Fitting an antibody to a Streptomyces DUF433 protein

A tryptophan near the end of a helix is the landmark of this site on a DUF433 domain-containing protein from Streptomyces. Around it lie charged helical residues and loops bearing arginines and more aromatic rings. The binder is an antibody Fv. All structures and binding effects here, however plausible, are computed rather than measured.

Target: MKYIESKPGVASGHPVIKGTRIRVAHILKLRLDGLSLEEMREWYPWVPATHLRGAIDEALQHVDRPIHA

Starting binder: VH: EVKLVESEGGLVQPGSSMKFSCTASGFIFEEYPFAWVRQVPGKGLEWVANIYPDGSKIDYLDSLKSRFIISRDNAKNILYLQMSSLKSEDTATYYCARFLTPNDYGYWGQGTTLTVSS VL: DIVMTQSQKFMSTSVGDRVSVTCKASQNINNKLAWYQQKPGQSPKALIYSASTRQSGVPDRFTGSGSGTDFTLTINNVQSEDLAYFCQQYYKTPLTFGGGTKLEIK

Computed backbone of the complex, before any changes:
């Protein structure tokens, strides 16, 4: 994944935005709660906008799969 | 569930120092900005300071900036407020708060009371 | 600094009534306005953010409206409790609160 990584010792191995300790699930939850990408950048000004957007896009692609019986 | 629990308050004399802690549970502490807000008896709510997730971005009420220090320990899930040169006007109930949106506080602790009196 | 004014400290009402709590900003704050509820002896509880968006779990009898400088929290079907309501602007630092409005249930 280009914008998502998982490392031991970072967020207990949960998927984070590459180069950060910020969980992708947390970013998705903030979007669900109505925060825009611009508003999120106020929280994480060191995180590039491309990484915030890219991580969301990659998460969507990952879950956009057929469910097998 | 989200929980924010402030340390025990106290009665101190003018010129003293005091440090409050706020212990967080039920969420990943390092993902969120936090604030201290105080409620002055007979007045109202007064914002004290904000601290952002990595601790590098901090905002203070200008009048408190020289005497109050906000900090956080992301490894221990603890938010701190160090107060020095305390004055009677610092008497208040102090709340820690977690952001919902930028500078909008969705979750508050139960509060801890500081009394500064001779 | 942006002064937030709640012109009425107390409002008399009855259970089941509809009341409107007002808040006025000293300058344009767009929609960067939050409403909080506080019970005696308890911490504030968030109700509304972005002027009109209810926080999750807040009943729809609470409605926020307004933008710019004039804001209203409308409370339908008032419940029998001694509650206070505060507005807060988060447009710029220092973040500031209104003085609060206490409902008195008769």
């Amino acid at each position: 994944m280009k914008y998502i990584e998982s490392k031991p010792g970072v967020a207990s191995g949960h998927p984070v935005i590459k180069g950060t300790r910020i969980r992708v699930a947390h970013i998705l939850k903030l979007r669900l709660d109505g925060l825009s990408l611009e508003e999120m950048r106020e929280w994480y000004p060191w995180v590039p906008a491309t990484h915030l957007r890219g991580a969301i896009d990659e998460a969507l692609q990952h879950v956009d799969r057929p469910i097998h019986a | 569930e989200v929980k924010l629990v402030e340390s025990e308050g106290g009665l101190v004399q003018p010129g003293s120092s005091m440090k409050f802690s706020c212990t967080a549970s039920g969420f990943i502490f390092e993902e969120y900005p936090f604030a201290w807000v105080r409620q002055v008896p007979g007045k109202g709510l007064e914002w004290v300071a904000n601290i952002y997730p990595d601790g590098s971005k901090i905002d203070y009420l200008d009048s408190l900036k020289s005497r109050f220090i906000i900090s956080r320990d992301n490894a221990k899930n603890i938010l701190y407020l160090q107060m020095s040169s305390l004055k009677s006007e610092d008497t208040a109930t102090y709340y820690c708060a977690r952001f919902l949106t930028p500078n909008d506080y969705g979750y508050w602790g139960q509060g801890t009371t500081l009394t500064v009196s001779s | 600094d942006i002064v937030m004014t709640q012109s009425q400290k107390f409002m008399s009402t009855s259970v089941g009534d509809r009341v409107s709590v007002t808040c006025k900003a000293s300058q344009n704050i767009n929609n960067k306005l939050a409403w909080y509820q506080q019970k005696p002896g308890q911490s504030p509880k968030a109700l509304i953010y972005s002027a009109s968006t209810r926080q999750s779990g807040v009943p729809d009898r609470f409605t926020g409206s307004g933008s710019g400088t004039d804001f209203t929290l409308t409370i339908n079907n008032v419940q029998s409790e001694d509650l206070a309501y505060f507005c807060q602007q988060y447009y710029k630092t220092p973040l500031t609160f209104g003085g609060g409005t206490k409902l008195e249930i008769k």

H: and L: mark the binder's heavy and light chains, and unprefixed residues belong to the target. Numbering runs sequentially along each chain, not by an antibody scheme. Each variant is compared with the parent, the best design so far.

At the start, H:Tyr32, H:Pro33, H:Tyr52, H:Phe99 and H:Pro102 surround the landmark, Trp43. H:Glu30 pairs with Arg21, H:Glu31 with Arg23, and L:Lys32 with Glu39.

Problem 1. Are H:E31T and H:Y32T, in CDR-H1, expected to increase affinity?

Solution. No; a large decrease is expected, and the parent stays. H:Glu31 forms a salt bridge with Arg23 and hydrogen bonds with the Arg23 backbone, His26 and Tyr44, while H:Tyr32 rests against His26 and Trp43. The variant cannot be placed reliably. Threonine offers neither charge nor ring, though the two losses cannot be separated.

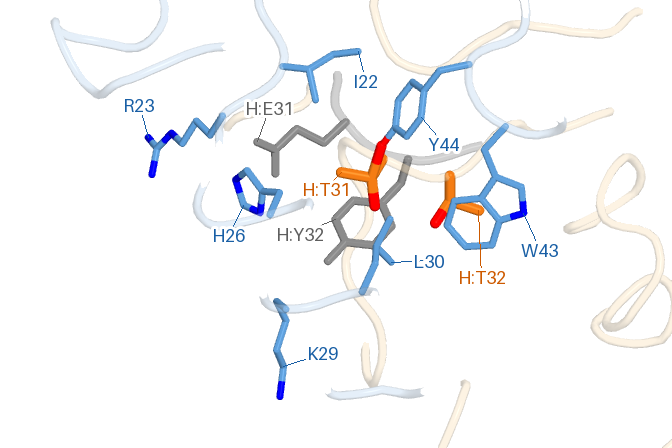
H:E31T and H:Y32T near Arg23, His26 and Trp43, with old side chains gray, new ones orange and target residues blue. Here and below, any dashes link polar atoms that lie close in one sampled model; the discussion ignores those that don't recur across predictions.

Problem 2. Does H:E30I improve or worsen predicted binding?

Solution. It improves it, and this variant becomes the parent. The salt bridge with Arg21 gives way to packing against the same arginine, and the H:Glu31 backbone loses its hydrogen bond to His26. An exposed ion pair often earns little in water, so covering arginine's carbon chain may be worth more.

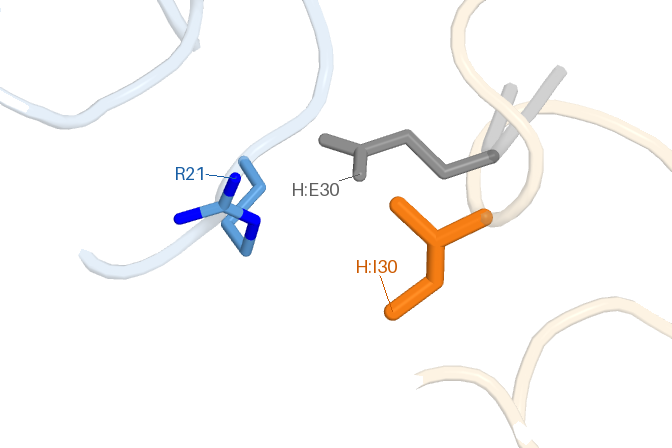
H:E30I beside Arg21.

Problem 3. What is H:P33V, in CDR-H1, likely to do to binding?

Solution. The prediction is weaker binding, so proline stays. Valine still touches Trp43, but the binder shifts. CDR-H1 gains contacts with Ala11, Ile22 and His26, while H:Tyr32 and H:Phe99 leave Trp43 and H:Tyr52 leaves Glu42. Proline's compact, rigid ring may help seat its neighbours.

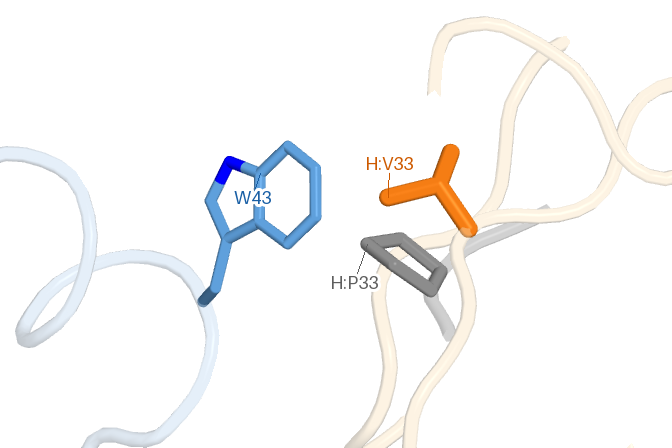
H:P33V beside Trp43.

Problem 4. Is H:E31D expected to raise affinity?

Solution. No; a decrease is expected, and the parent is kept. Aspartate retains the salt bridge with Arg23 but neither packs against that residue nor hydrogen bonds to its backbone. A restored backbone bond to His26 and a contact between H:Lys57 and Pro45 do not compensate. With the charge unchanged, glutamate's extra carbon of reach seems to matter.

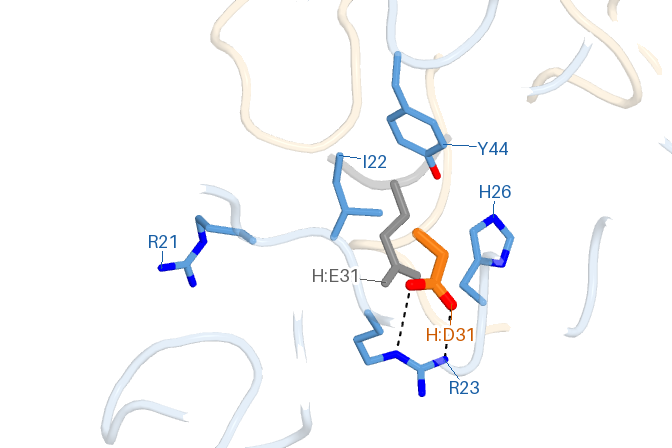
H:E31D among Arg21, Ile22, Arg23, His26 and Tyr44.

Problem 5. Do H:E31F and H:D54V together help or harm modelled binding?

Solution. They harm it greatly and are discarded. No dependable placement emerges. Phenylalanine cannot reproduce the glutamate's polar bonds to Arg23, a plausible cause, but valine also replaces the CDR-H2 aspartate lying against Trp46 and may contribute.

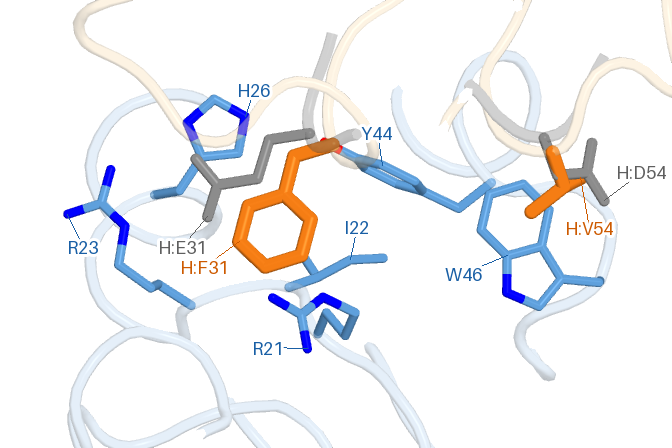
H:E31F and H:D54V near Arg23, His26 and Trp46, with the variant laid onto the parent's pose.

Problem 6. What are H:E31D and H:L100M likely to do?

Solution. They are predicted to diminish binding sharply, so the parent stands. The model finds no convincing arrangement. Since H:E31D alone costs less, methionine appears to add to the damage. H:Leu100, in CDR-H3, only grazes Trp43, so its contacts do not explain why.

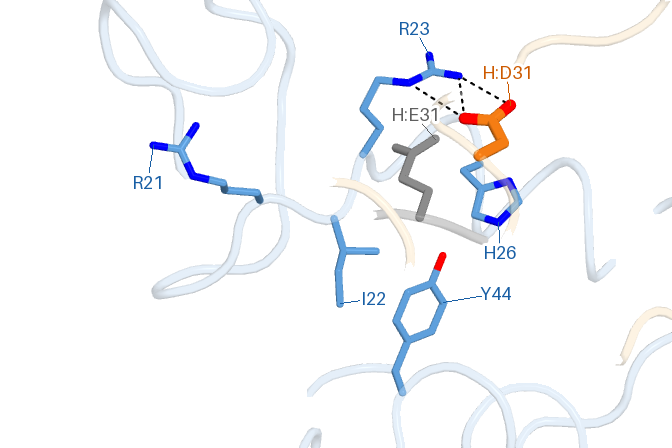
H:E31D near Arg23, His26 and Tyr44.

Problem 7. Are H:Y52K and H:L100D expected to strengthen binding?

Solution. No; weakening is expected, and neither is kept. In CDR-H2, tyrosine packs against Glu42 and Trp43, whereas lysine touches only Glu42 and forms no salt bridge with it. H:Asp100, like leucine, just brushes Trp43. Losing the aromatic contact may be responsible, though the new charge in CDR-H3 could also hurt.

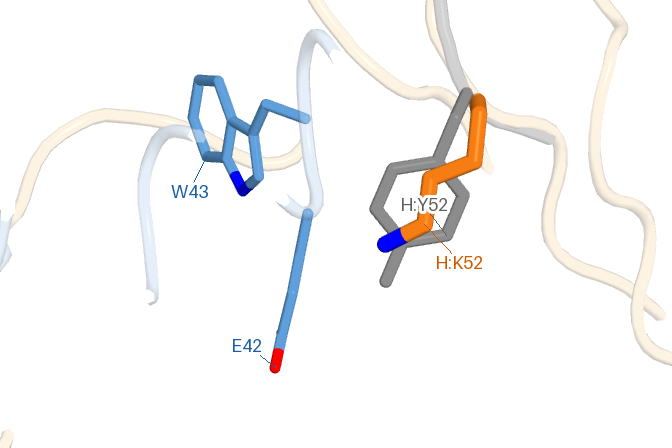
H:Y52K beside Glu42 and Trp43.

Problem 8. Do H:Y52T and H:D54T improve or worsen predicted binding?

Solution. They worsen it considerably, leaving the parent in place. The binder's position becomes uncertain. These substitutions alter the contacts with Glu42, Trp43 and Trp46 at once. Threonine is probably too short to stand in for tyrosine, but neither substitution is tested alone.

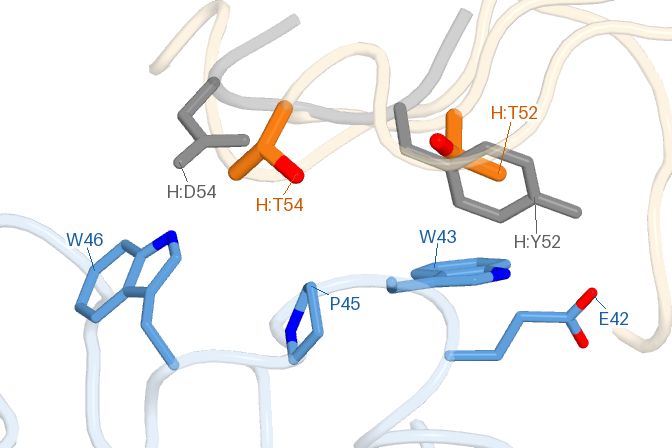
H:Y52T and H:D54T near Glu42, Trp43, Pro45 and Trp46.

Problem 9. What is the likely effect of H:E31D with H:F99H?

Solution. Computed binding falls steeply, and the pair is dropped. No trustworthy complex results. The outcome is worse than for H:E31D alone, perhaps because altering the CDR-H3 phenylalanine on Trp43 is costly when the hold on Arg23 is already loosened.

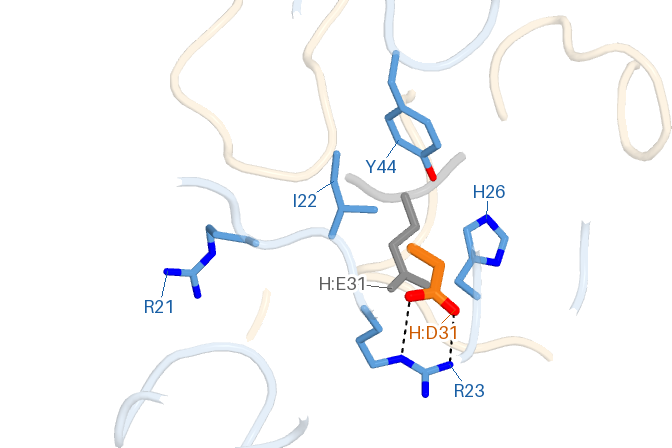
H:E31D with Arg21, Arg23 and Tyr44 nearby.

Problem 10. Are H:E31P and H:D54N expected to increase affinity?

Solution. No; a decrease is expected, and the parent remains. Proline keeps the backbone bond to Tyr44 and packs on His26 and Leu30, but abandons Arg23. Asparagine still lies against Trp46. The binder slides, with H:Ile30 reaching His26 and H:Tyr32 trading His26 for Leu30 and Asp33, while H:Ile28 leaves Arg23 and H:Tyr52 leaves Glu42. The new contacts seem a poor exchange for those with Arg23.

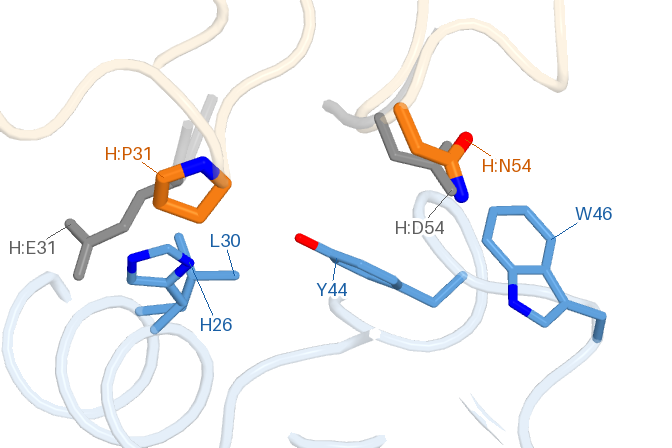
H:E31P and H:D54N near His26, Leu30, Tyr44 and Trp46, with the parent laid onto the new pose.

Problem 11. Do H:I30E and H:F99H raise or lower modelled affinity?

Solution. They lower it and are not adopted. Glutamate restores the Arg21 salt bridge, but histidine makes no lasting target contact. H:Tyr32 and H:Pro102 also leave Trp43, while H:Asn103 meets Asp33. Undoing the favorable H:E30I could account for the decline, so histidine's share is unclear.

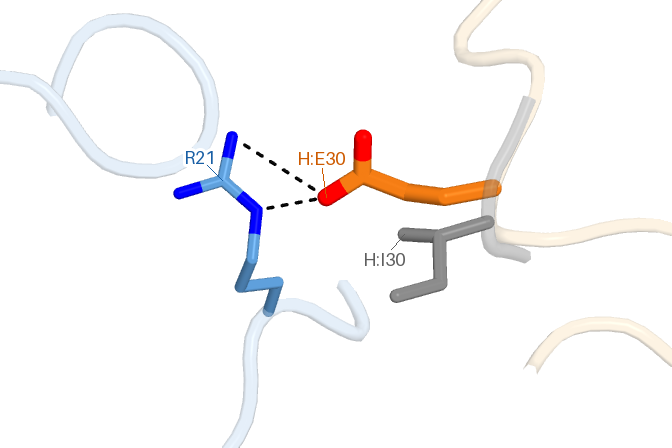
H:I30E beside Arg21.

Problem 12. What are H:D54S and H:T101L likely to do to binding?

Solution. They are predicted to enhance it, and both enter the parent. Position H:54 moves from Trp46 to Pro45, and H:101, in CDR-H3, from Leu35 to Trp43. As the binder resettles, H:Ile30 reaches Trp46, H:Ile28 meets Ala11, and the H:Glu31 backbone bonds to His26 again. H:Tyr32 and H:Phe99 leave Trp43, and H:Tyr52 leaves Glu42. A small neutral serine may suit the nonpolar loop, and leucine may make up for lost packing on Trp43, but the credit cannot be divided.

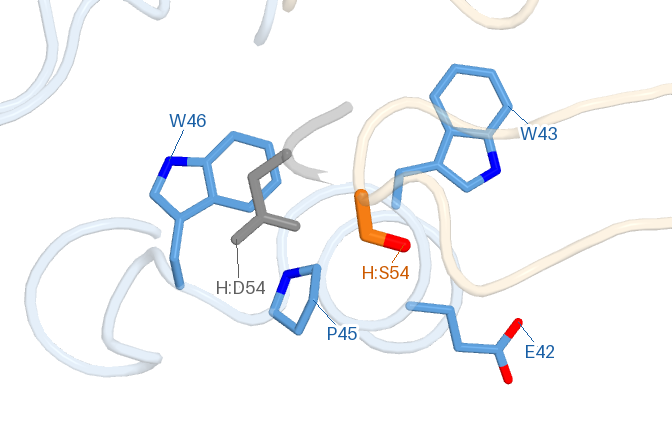
H:D54S near Glu42, Trp43, Pro45 and Trp46.

Problem 13. Are H:I30F and H:L101Y expected to tighten binding?

Solution. No; a large loss is expected, so the aliphatic residues stay. Phenylalanine lies on Arg21 instead of Trp46, and tyrosine on Lys29 and Asp33 instead of Trp43. H:Ile28 loses Ala11, and H:Glu31 loses its Arg23 packing and its backbone bond to His26. H:Tyr52 regains Glu42, H:Phe99 regains Trp43 and L:Lys32 pairs with Glu39, to no avail. One or both rings may be too bulky for the parent's fit.

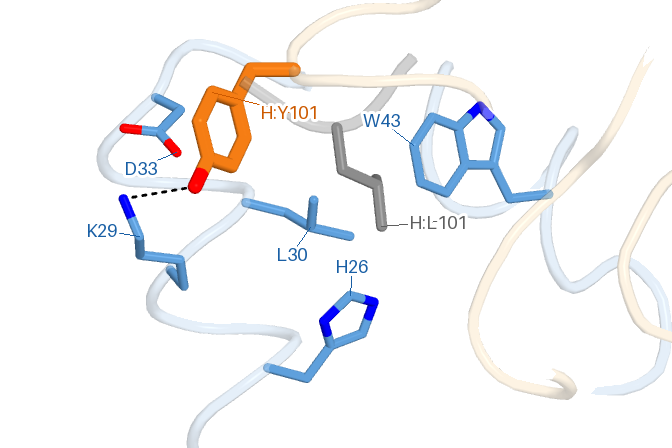
H:L101Y among His26, Lys29, Leu30, Asp33 and Trp43.

Problem 14. Do H:F99H and H:G106A improve or worsen predicted binding?

Solution. They improve it, and both are carried forward. Neither CDR-H3 position touches the target consistently before or after, so contacts do not explain the gain. Alanine might steady the loop. Unlike in the earlier H:F99H variants, the phenylalanine has already left Trp43, which may make it easier to replace.

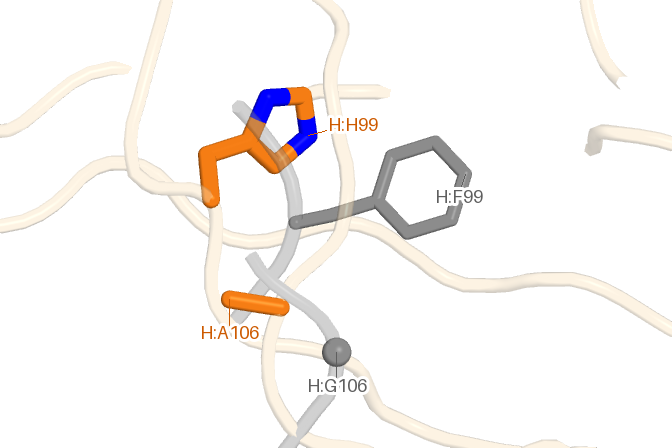
H:F99H and H:G106A, with no target residue close enough to draw.

Problem 15. What is H:P33W likely to do to binding?

Solution. A large reduction is predicted, and proline is retained. Tryptophan still packs on Trp43, but H:Ile30 loses Trp46. As with valine, touching Trp43 appears insufficient without proline's shape, and the extra bulk may displace CDR-H1.

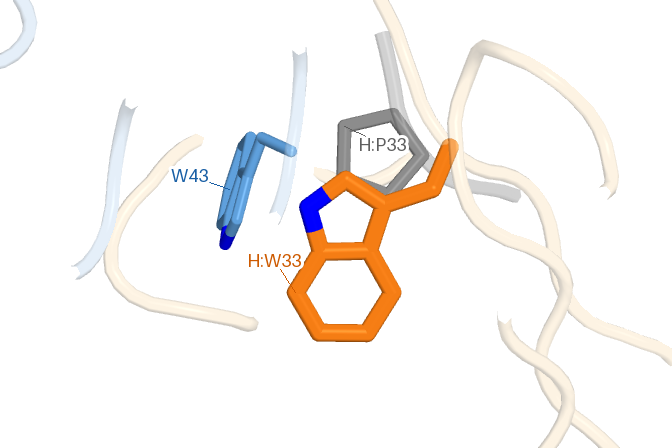
H:P33W beside Trp43.

The best design overall is the variant from Problem 14, carrying H:E30I, H:D54S, H:F99H, H:T101L and H:G106A. It is predicted to bind far better than the start, with a confidently modelled interface.

Final binder: VH: EVKLVESEGGLVQPGSSMKFSCTASGFIFIEYPFAWVRQVPGKGLEWVANIYPSGSKIDYLDSLKSRFIISRDNAKNILYLQMSSLKSEDTATYYCARHLLPNDYAYWGQGTTLTVSS VL: DIVMTQSQKFMSTSVGDRVSVTCKASQNINNKLAWYQQKPGQSPKALIYSASTRQSGVPDRFTGSGSGTDFTLTINNVQSEDLAYFCQQYYKTPLTFGGGTKLEIK

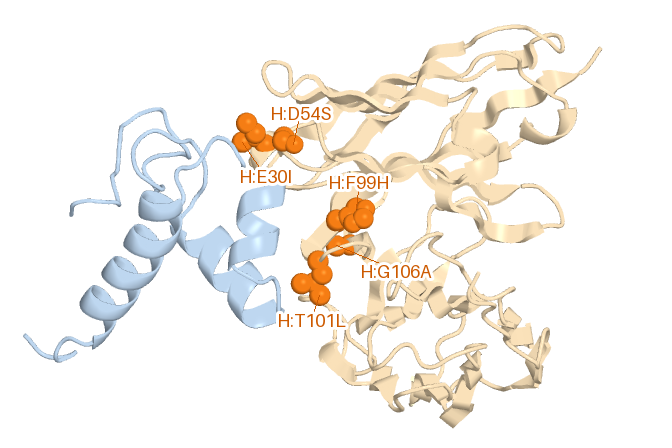
The final complex, with the target pale blue, the binder pale orange and side chains that differ from the start as orange spheres.

For this target, the predictions favor a long acidic side chain at H:31, where glutamate reaches both the charge and the backbone of Arg23. Beside it they favor aliphatic packing, with H:Ile30 against Arg21 and Trp46, and H:Ile28 against Ala11 and Arg23. Trp43 is covered by the rings of H:Pro33, H:Tyr52, H:Pro53 and H:Pro102, and His26 by H:Tyr32. At the edges, H:Lys57 pairs with Glu42 and L:Tyr49 hydrogen bonds to Lys29.

Small, neutral H:Ser54 against Pro45 and Trp46 is favored together with H:Leu101, although that leucine is not among the final model's contacts. H:His99 and H:Ala106 are likewise supported only as a pair. The predictions argue against shortening or neutralizing H:Glu31, replacing H:Pro33, or putting aromatic rings at both H:30 and H:101. On evidence from paired substitutions only, they also discourage removing the ring at H:52 or disturbing H:Leu100.